The target was an inclusion body protein from Rhodovulum.

Target sequence: MKRGNSLRTNSRPRQIVRNSLQVNVIAIVDVARAIYSETLDDAVIFVDNSVTPEGKPSPGRGTTALKTQCLEGMVINWIVYPVGPYGVPAPVSIADITFDEPICLKLQSYGAIVTAHSPDVIPGVTPSYDYWAGMVRPEVEPNTYGYRIEFQIGAQRMGISTPAVTISTIPAPEKASGERGKAQYILG

Starting binder sequence: QKKLSFHEILKKFVKIIVKNFDNPKNPRSAEEFLKEIEDDFKKDGIDDLDEFYDLFEDIFFPFAR

Backbone model:
């Protein structure tokens, strides 16, 4: 049992603070369930570290229908986190991310896909966290933009279209300048 | 009392973490928070969360970035 590890030396977790340049979306995949059911409907959970301009968490955290809150010009990172009751029975990677409208520039893999044969990776031992990213175009209209995310799960390819990104207007400066954490909403 | 599937435990575990990470009105250590999670699951008859401690650590760190 791994209680009392390095996380527990911190006096208190910091509040979720939106990075002024980046948002992280984590796709937690129950790999065995996805394989047996042949669907992600009850096998994936999305979380992120973003907030609305009012400071409220992204709607749908911990569900399949996460609406990641974002500003134009920010980078969204997608990270796969595979889990299972007795370990992870198959490798998982992000195969594709496709928006209803192409709101992101350079939307592609930036991570473990290029290192699938890295000498530092031991198949079945070293955890692999595939990583995709894209930058929200500066001209995107504020709206909620659905996307489909597809995974390669062992030999199977599965996707889900429930998550979305909500683009809002750049917050008024008084909100960003009033607190250290909220100043991080200001793009560089 | 009731037997939860792995996925049901996973969903509950993630929701507890996200909700409390977003609303830290009662400051406490990570160890105290983990004890609260464990106690909550004991009410559902779940005594073993070994498979979720790495997820707990990793969720906090990705959210802190």
């Amino acid at each position: 049992m791994k209680r009392g590890n390095s996380l527990r030396t911190n006096s208190r977790p910091r509040q979720i603070v939106r990075n002024s340049l980046q948002v992280n979306v984590i796709a937690i995949v129950d790999v065995a369930r996805a394989i047996y059911s042949e669907t992600l409907d009850d096998a994936v959970i999305f979380v992120d570290n973003s907030v609305t301009p009012e400071g409220k968490p992204s709607p749908g955290r911990g569900t399949t229908a996460l609406k990641t809150q974002c500003l134009e010009g920010m980078v969204i990172n997608w990270i796969v986190y595979p889990v299972g009751p007795y370990g992870v029975p198959a490798p998982v990677s992000i195969a594709d991310i496709t928006f209803d409208e192409p709101i992101c520039l350079k939307l592609q893999s930036y991570g473990a896909i290029v290192t699938a044969h890295s000498p530092d990776v031991i198949p079945g031992v070293t955890p692999s966290y595939d990583y995709w990213a894209g930058m929200v175009r500066p001209e995107v209209e504020p709206n909620t933009y659905g996307y489909r995310i597809e995974f390669q799960i062992g030999a199977q390819r599965m996707g889900i279209s429930t998550p979305a990104v909500t683009i809002s207007t750049i917050p008024a400066p008084e909100k960003a300048s009033g607190e250290r954490g909220k100043a991080q909403y200001i793009l560089g | 009392q009731k037997k939860l599937s792995f996925h049901e435990i996973l969903k509950k575990f993630v929701k507890i973490i996200v909700k409390n990470f977003d609303n830290p009105k009662n400051p406490r250590s990570a160890e105290e928070f983990l004890k609260e999670i464990e106690d909550d699951f004991k009410k559902d008859g779940i005594d073993d969360l070994d498979e979720f401690y790495d997820l707990f650590e990793d969720i906090f760190f990705p959210f802190a970035r």

All structures and binding outcomes here were computed predictions, and none was measured in an experiment.

## Mutant 1

Y53I+D54S+F63M ranked far lower than the starting design, the first incumbent. In the binder's third helix, Tyr53 had rested against target Met1 and Arg3, Asp54 had made a backbone hydrogen bond with target Tyr81, and Phe63 had touched target Asn49. The mutant had no reliable pose, so the damage could not be traced to one substitution.

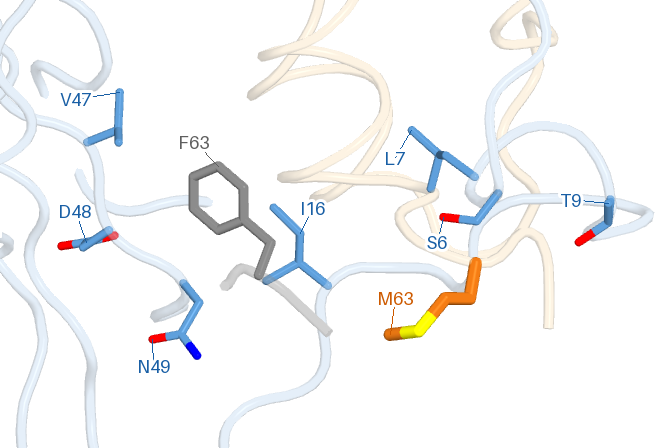
F63M overlaid on the incumbent's pose near target Val47, Asp48 and Asn49, with the old side chain gray, the new one orange and target residues blue. In every panel, a dashed line is a polar contact in that particular model; a bond that most other predictions lack is treated as absent in the text.

## Mutant 2

The predicted effect of F6D+L10I+S29H was strongly negative, and no dependable complex emerged. On the binder's first helix, Phe6 had covered target Asp30, Val83, Gly84 and Pro85, while Leu10 had met target Ile28, Ile45 and Val83. Aspartate plausibly put a repulsive charge beside Asp30, and isoleucine, which branches near the backbone, may have fitted poorly. Binder loop residue Ser29 had made no lasting contact.

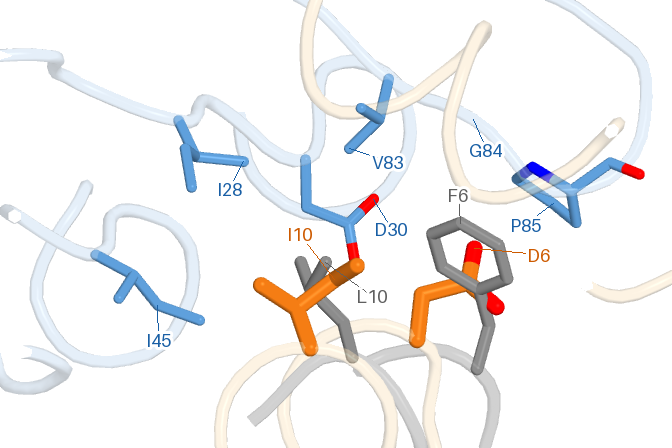
F6D and L10I overlaid on the incumbent's pose near target Ile28, Asp30, Ile45 and Val83.

## Mutant 3

D22Y+E31P+F63N also ranked far lower, with no trustworthy pose. Binder Asp22 had touched target Pro57 and formed a salt bridge with target Arg61, which neutral tyrosine could not reproduce. Proline may have disturbed the binder's second helix, and asparagine replaced the ring that had met target Asn49.

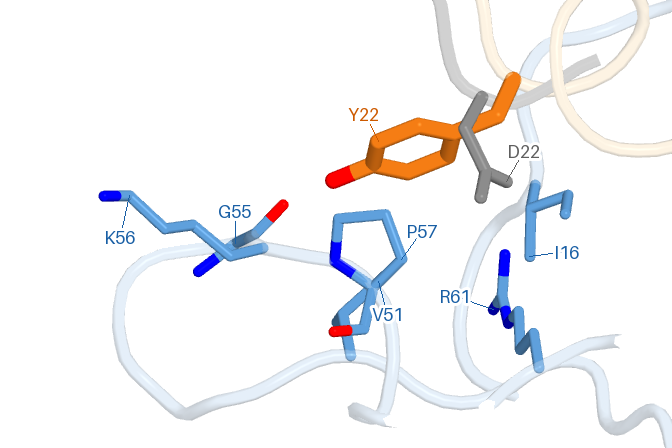
D22Y overlaid on the incumbent's pose near target Pro57 and Arg61.

## Mutant 4

For F6Y+H7M+F63M, the predicted effect was sharply negative and the binder's placement uncertain. Binder His7 had hydrogen-bonded to target Asp30 and the Asp42 backbone while touching Arg33 and Ala43. Methionine's side chain cannot donate such bonds, a possible explanation, although both phenylalanine substitutions also altered interface residues.

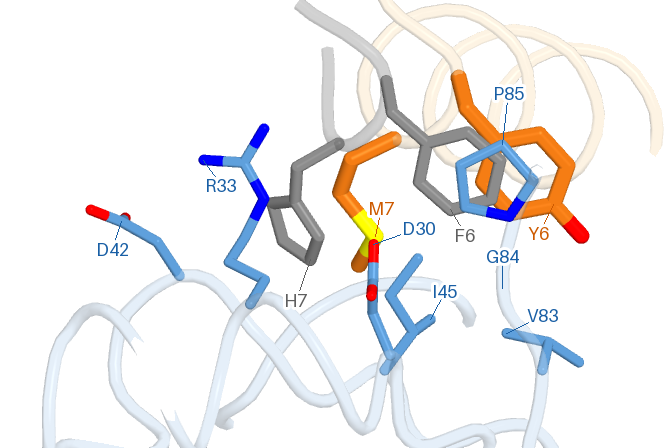
H7M and F6Y near target Asp30, Arg33, Asp42 and Pro85.

## Mutant 5

E31H+L34I+E51D ranked far below the incumbent and gave no credible pose. Of these binder residues, only Glu51, in the third helix, had consistently touched the target, at Pro85. The contacts did little to explain so large a fall from shortening one acid and changing two second-helix positions.

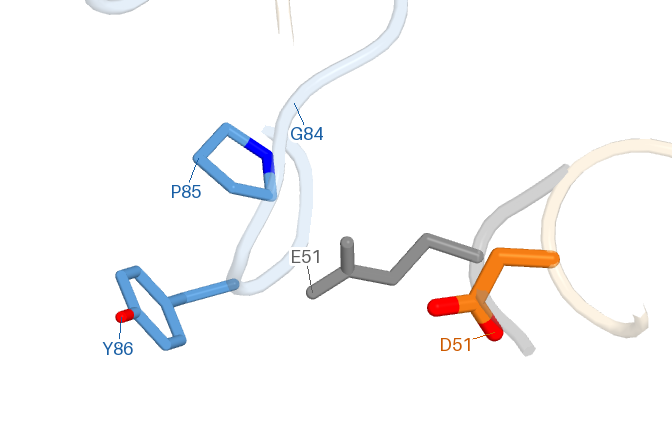
E51D near target Gly84, Pro85 and Tyr86.

## Mutant 6

D58F+P62K+R65Q ranked higher and became the incumbent. Binder Asp58 had touched and hydrogen-bonded to target Tyr81. In a shifted pose, Phe58 spread across target Ile26, Ile79, Tyr81, Ile113, Thr115 and Tyr129, a largely nonpolar surface that should suit a ring better than a charge.

Binder Lys62 reached target Thr115, where proline had made no lasting contact, and removing proline may have steadied the third helix. Terminal Gln65 only grazed target Arg18. Phe58 offered the clearest explanation, but was never tested alone.

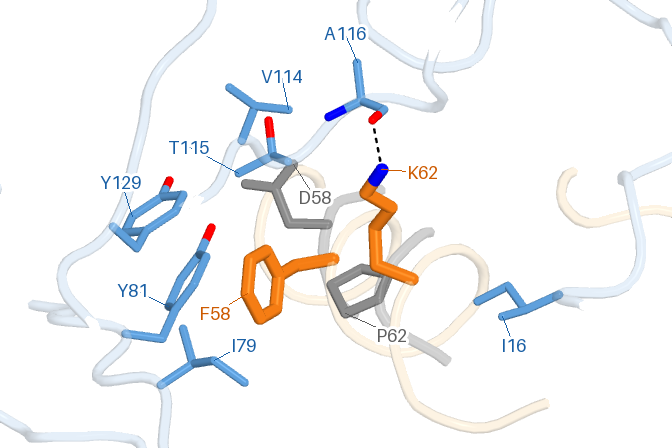
D58F and P62K near target Ile79, Tyr81, Thr115 and Tyr129.

## Mutant 7

K11L+L55A+F61L had a negative predicted effect. Binder Leu11 still touched target Ile45 but lacked lysine's salt bridge to target Asp42. Binder Ala55 retained its contact and backbone hydrogen bond with target Tyr81, yet fell short of Ile28, which binder Val14 also lost as the pose moved. Thinner hydrophobic coverage probably contributed. Binder position 61 gave up only a faint contact with target Arg14.

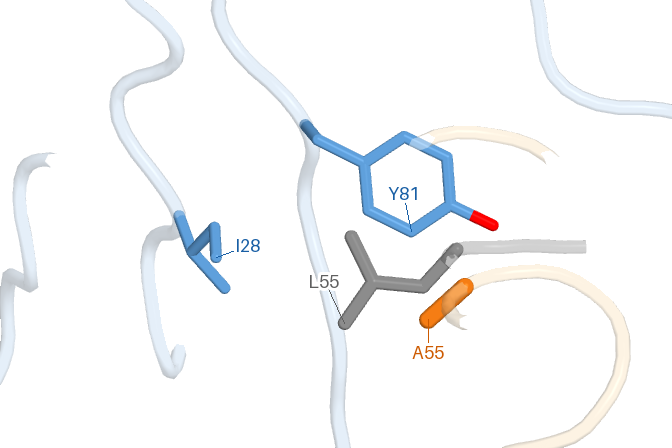
L55A near target Ile28 and Tyr81.

## Mutant 8

The predicted effect of Y53D+F61T+F63L was roughly neutral, so the incumbent stayed. Binder Asp53 turned a contact with target Arg3 into a salt bridge, while Thr61 made no stable contact. Binder Leu63 lay against target Asp48 and Asn49, leaving the Asn24, Ile26 and Ile79 surface that phenylalanine had covered. Gains and losses may have cancelled.

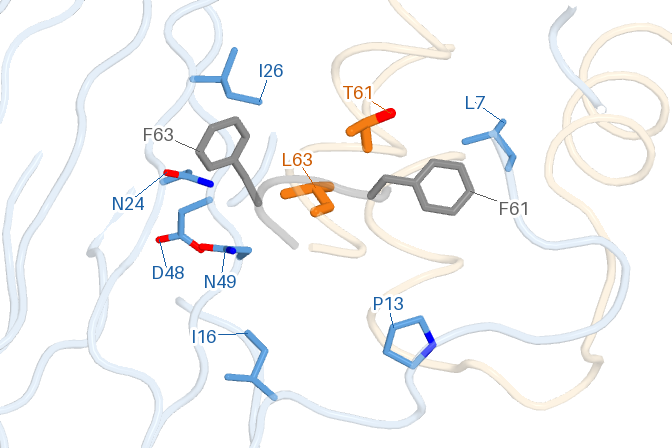
F63L and F61T near target Asn24, Ile26, Asp48 and Asn49.

## Mutant 9

F6Y+E31Y+F61D ranked higher and was carried forward. Binder Tyr6 preserved phenylalanine's contacts and added a hydrogen bond to the target Gly84 backbone. Binder Asp61 formed a salt bridge with target Arg14, which the ring had only brushed, while Tyr31 had no regular target partner. The pose shifted, and either new polar interaction could have helped. F6Y had also appeared in mutant 4, so it was evidently not harmful in every setting.

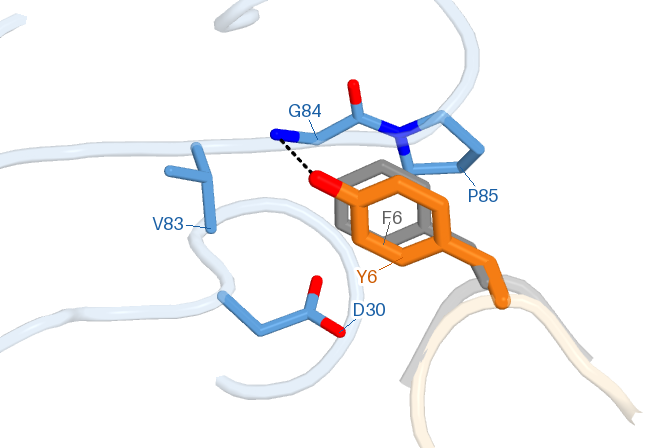
F6Y near target Asp30, Val83, Gly84 and Pro85.

## Mutant 10

With K19N+I59L+A64R, the predicted effect was negative. Near the end of the binder's third helix, Ala64 had nestled against target Arg14 and Ile16, whereas arginine merely skimmed Gln15 and Val17. Its bulk and charge may have been unwelcome beside Arg14. Binder Leu59 made firmer contact with target Ile26, and position 19 stayed off the interface, but the altered pose separated binder Tyr6 from target Val83.

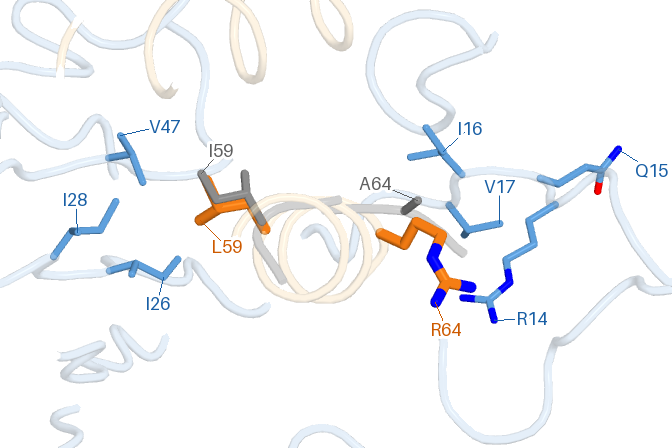
A64R and I59L near target Arg14, Ile16, Ile26 and Ile28.

## Mutant 11

H7W+F60E+F63R ranked lower. Binder Trp7 extended to target Val44 and Ile45 and kept the hydrogen bond to the Asp42 backbone, but lost the one to Asp30. Binder Glu60 abandoned phenylalanine's contacts with target Arg14 and Ile16, and Arg63 held target Asn49 but not Val47. The pose moved, and the larger footprint at position 7 apparently did not offset these losses.

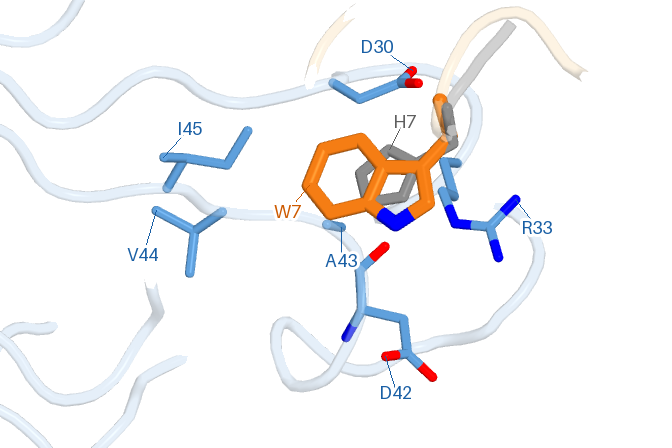
H7W near target Asp30, Asp42, Val44 and Ile45.

## Mutant 12

K11N+L55I+Q65M fell lower in the ranking too. Binder Asn11 lost the salt bridge to target Asp42 and scarcely reached Ile45. Binder Ile55 traded target Ile28 for Val83, and Met65 lost a backbone hydrogen bond with target Gln15. Binder His7 also parted from target Asp30. As in mutant 7, replacing Leu55 cost its Ile28 contact, though Lys11 changed both times as well.

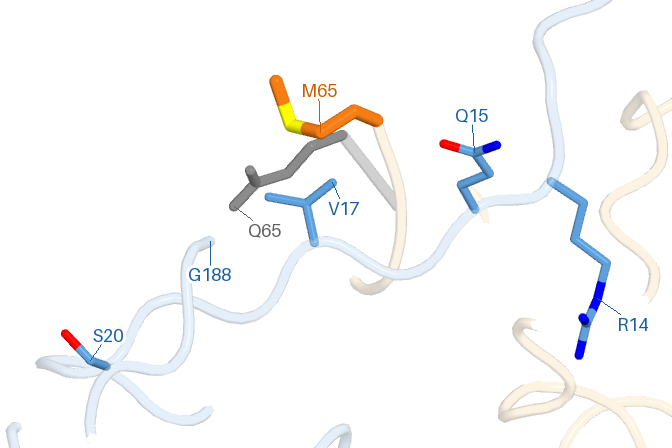
Q65M near target Arg14, Gln15 and Val17.

## Mutant 13

The predicted effect of Y31F+D48S+K62R was negative. Binder positions 31 and 48 had no persistent target contacts before or after. Binder Arg62 still lay against target Ile26 and Ile79, but exchanged lysine's hydrogen bond to Tyr129 for a backbone hydrogen bond with Asn24. Binder Gln65 also lost its bond to target Gln15. The charge at 62 was unchanged, suggesting that side-chain shape mattered.

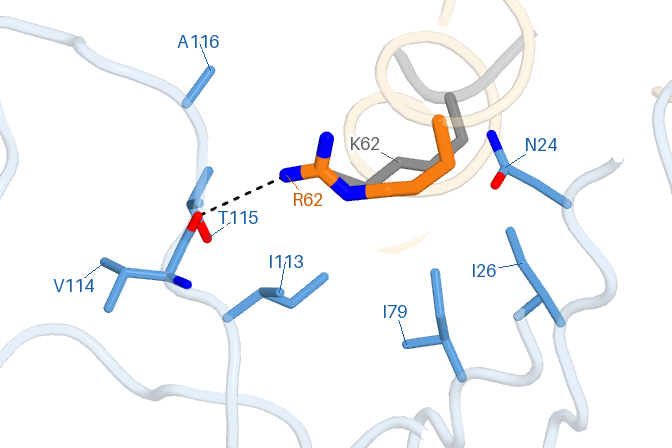
K62R near target Asn24, Ile26 and Ile79.

## Mutant 14

L10H+L49F+F63N ranked far lower and could not be placed reliably. Histidine introduced a polar ring where binder Leu10 had met target Ile28, Ile45 and Val83, probably a poor match. Asparagine removed the binder ring that had lain along target Val47, Asp48 and Asn49. Binder Leu49 had been outside the interface, so any influence there was likely indirect.

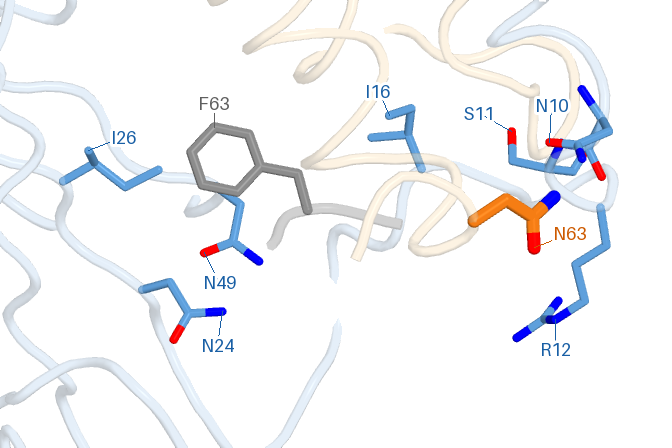
F63N overlaid on the incumbent's pose near target Asn24, Ile26 and Asn49.

## Mutant 15

P24A+L49I+F63M had a positive predicted effect and became the incumbent. Neither binder Ala24, in a loop, nor Ile49 held a target contact, and Met63 retained only target Val47. The benefit may have come from the shifted pose, in which binder Ile59 settled against target Ile28, Phe58 reached target Thr115, and Leu55 regained its backbone hydrogen bond with target Tyr81.

The ranking rose even though binder Lys11 lost its salt bridge. F63M had also featured in mutants 1 and 4, so its value probably depended on the surrounding sequence.

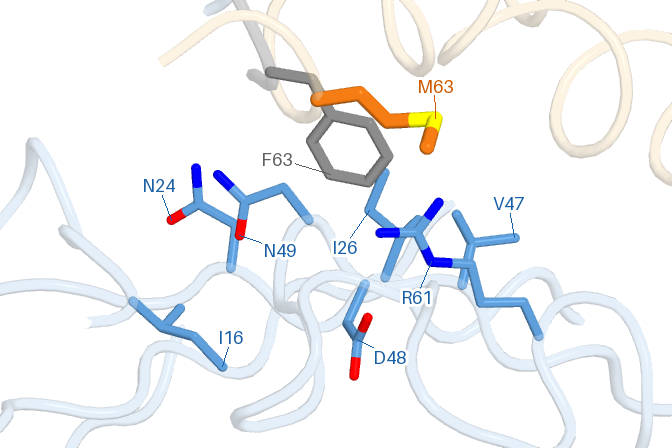
F63M near target Ile26, Val47, Asp48 and Asn49.

## Mutant 16

Y6F+H7R+Q65T ranked lower. Binder Phe6 lacked the hydrogen bond to target Gly84. Binder Arg7 gained a salt bridge with target Asp42, but lost histidine's hydrogen bonds and brought positive charge close to target Arg33, a likely penalty. Binder Thr65 swapped bonds with target Asn24 and Asn49 for a backbone bond with Gln15. As the pose changed, binder Val14 left target Ile28 and Ile45.

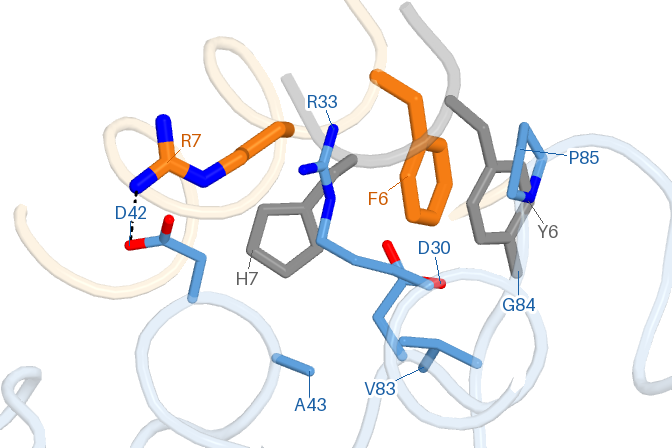
H7R and Y6F near target Asp30, Arg33, Asp42 and Gly84.

## The resulting design

Mutant 15 was the overall best, ranking far higher than the start, with a confidently predicted interface. It carried F6Y+P24A+E31Y+L49I+D58F+F61D+P62K+F63M+R65Q.

Final binder sequence: QKKLSYHEILKKFVKIIVKNFDNAKNPRSAYEFLKEIEDDFKKDGIDDIDEFYDLFEFIFDKMAQ

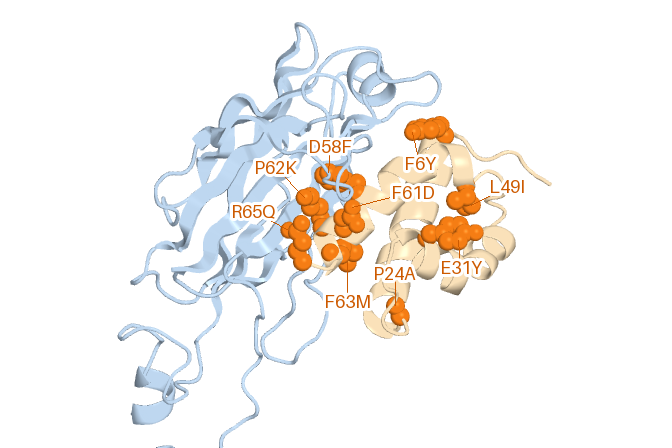
The whole final complex, with the target pale blue, the binder pale orange and side chains that differ from the start as orange spheres.

## What the predictions favored

The predictions favored hydrophobic side chains from the binder's first and third helices against the target's strands. Binder Leu10, Val14, Leu55 and Ile59 surrounded target Ile28, while Val18 and Met63 met target Val47. An aromatic ring at binder position 58 suited the patch formed by target Ile26, Ile79, Tyr81 and Tyr129.

Around this core, the favored binder residues were tyrosine at 6 for the target Gly84 backbone, histidine at 7 for target Asp30 and Asp42, an acid at 22 for target Arg61, and lysine at 62 and glutamine at 65 for target Asn24 and Asn49.

Because substitutions always came in groups, the cautions remained inferences. The predictions argued against an acid at binder position 6, replacing His7 or Leu10, shrinking Leu55, asparagine at 63 and arginine at 64. Above all, they favored keeping the hydrophobic surface covered while preserving the hydrogen bonds at its edges.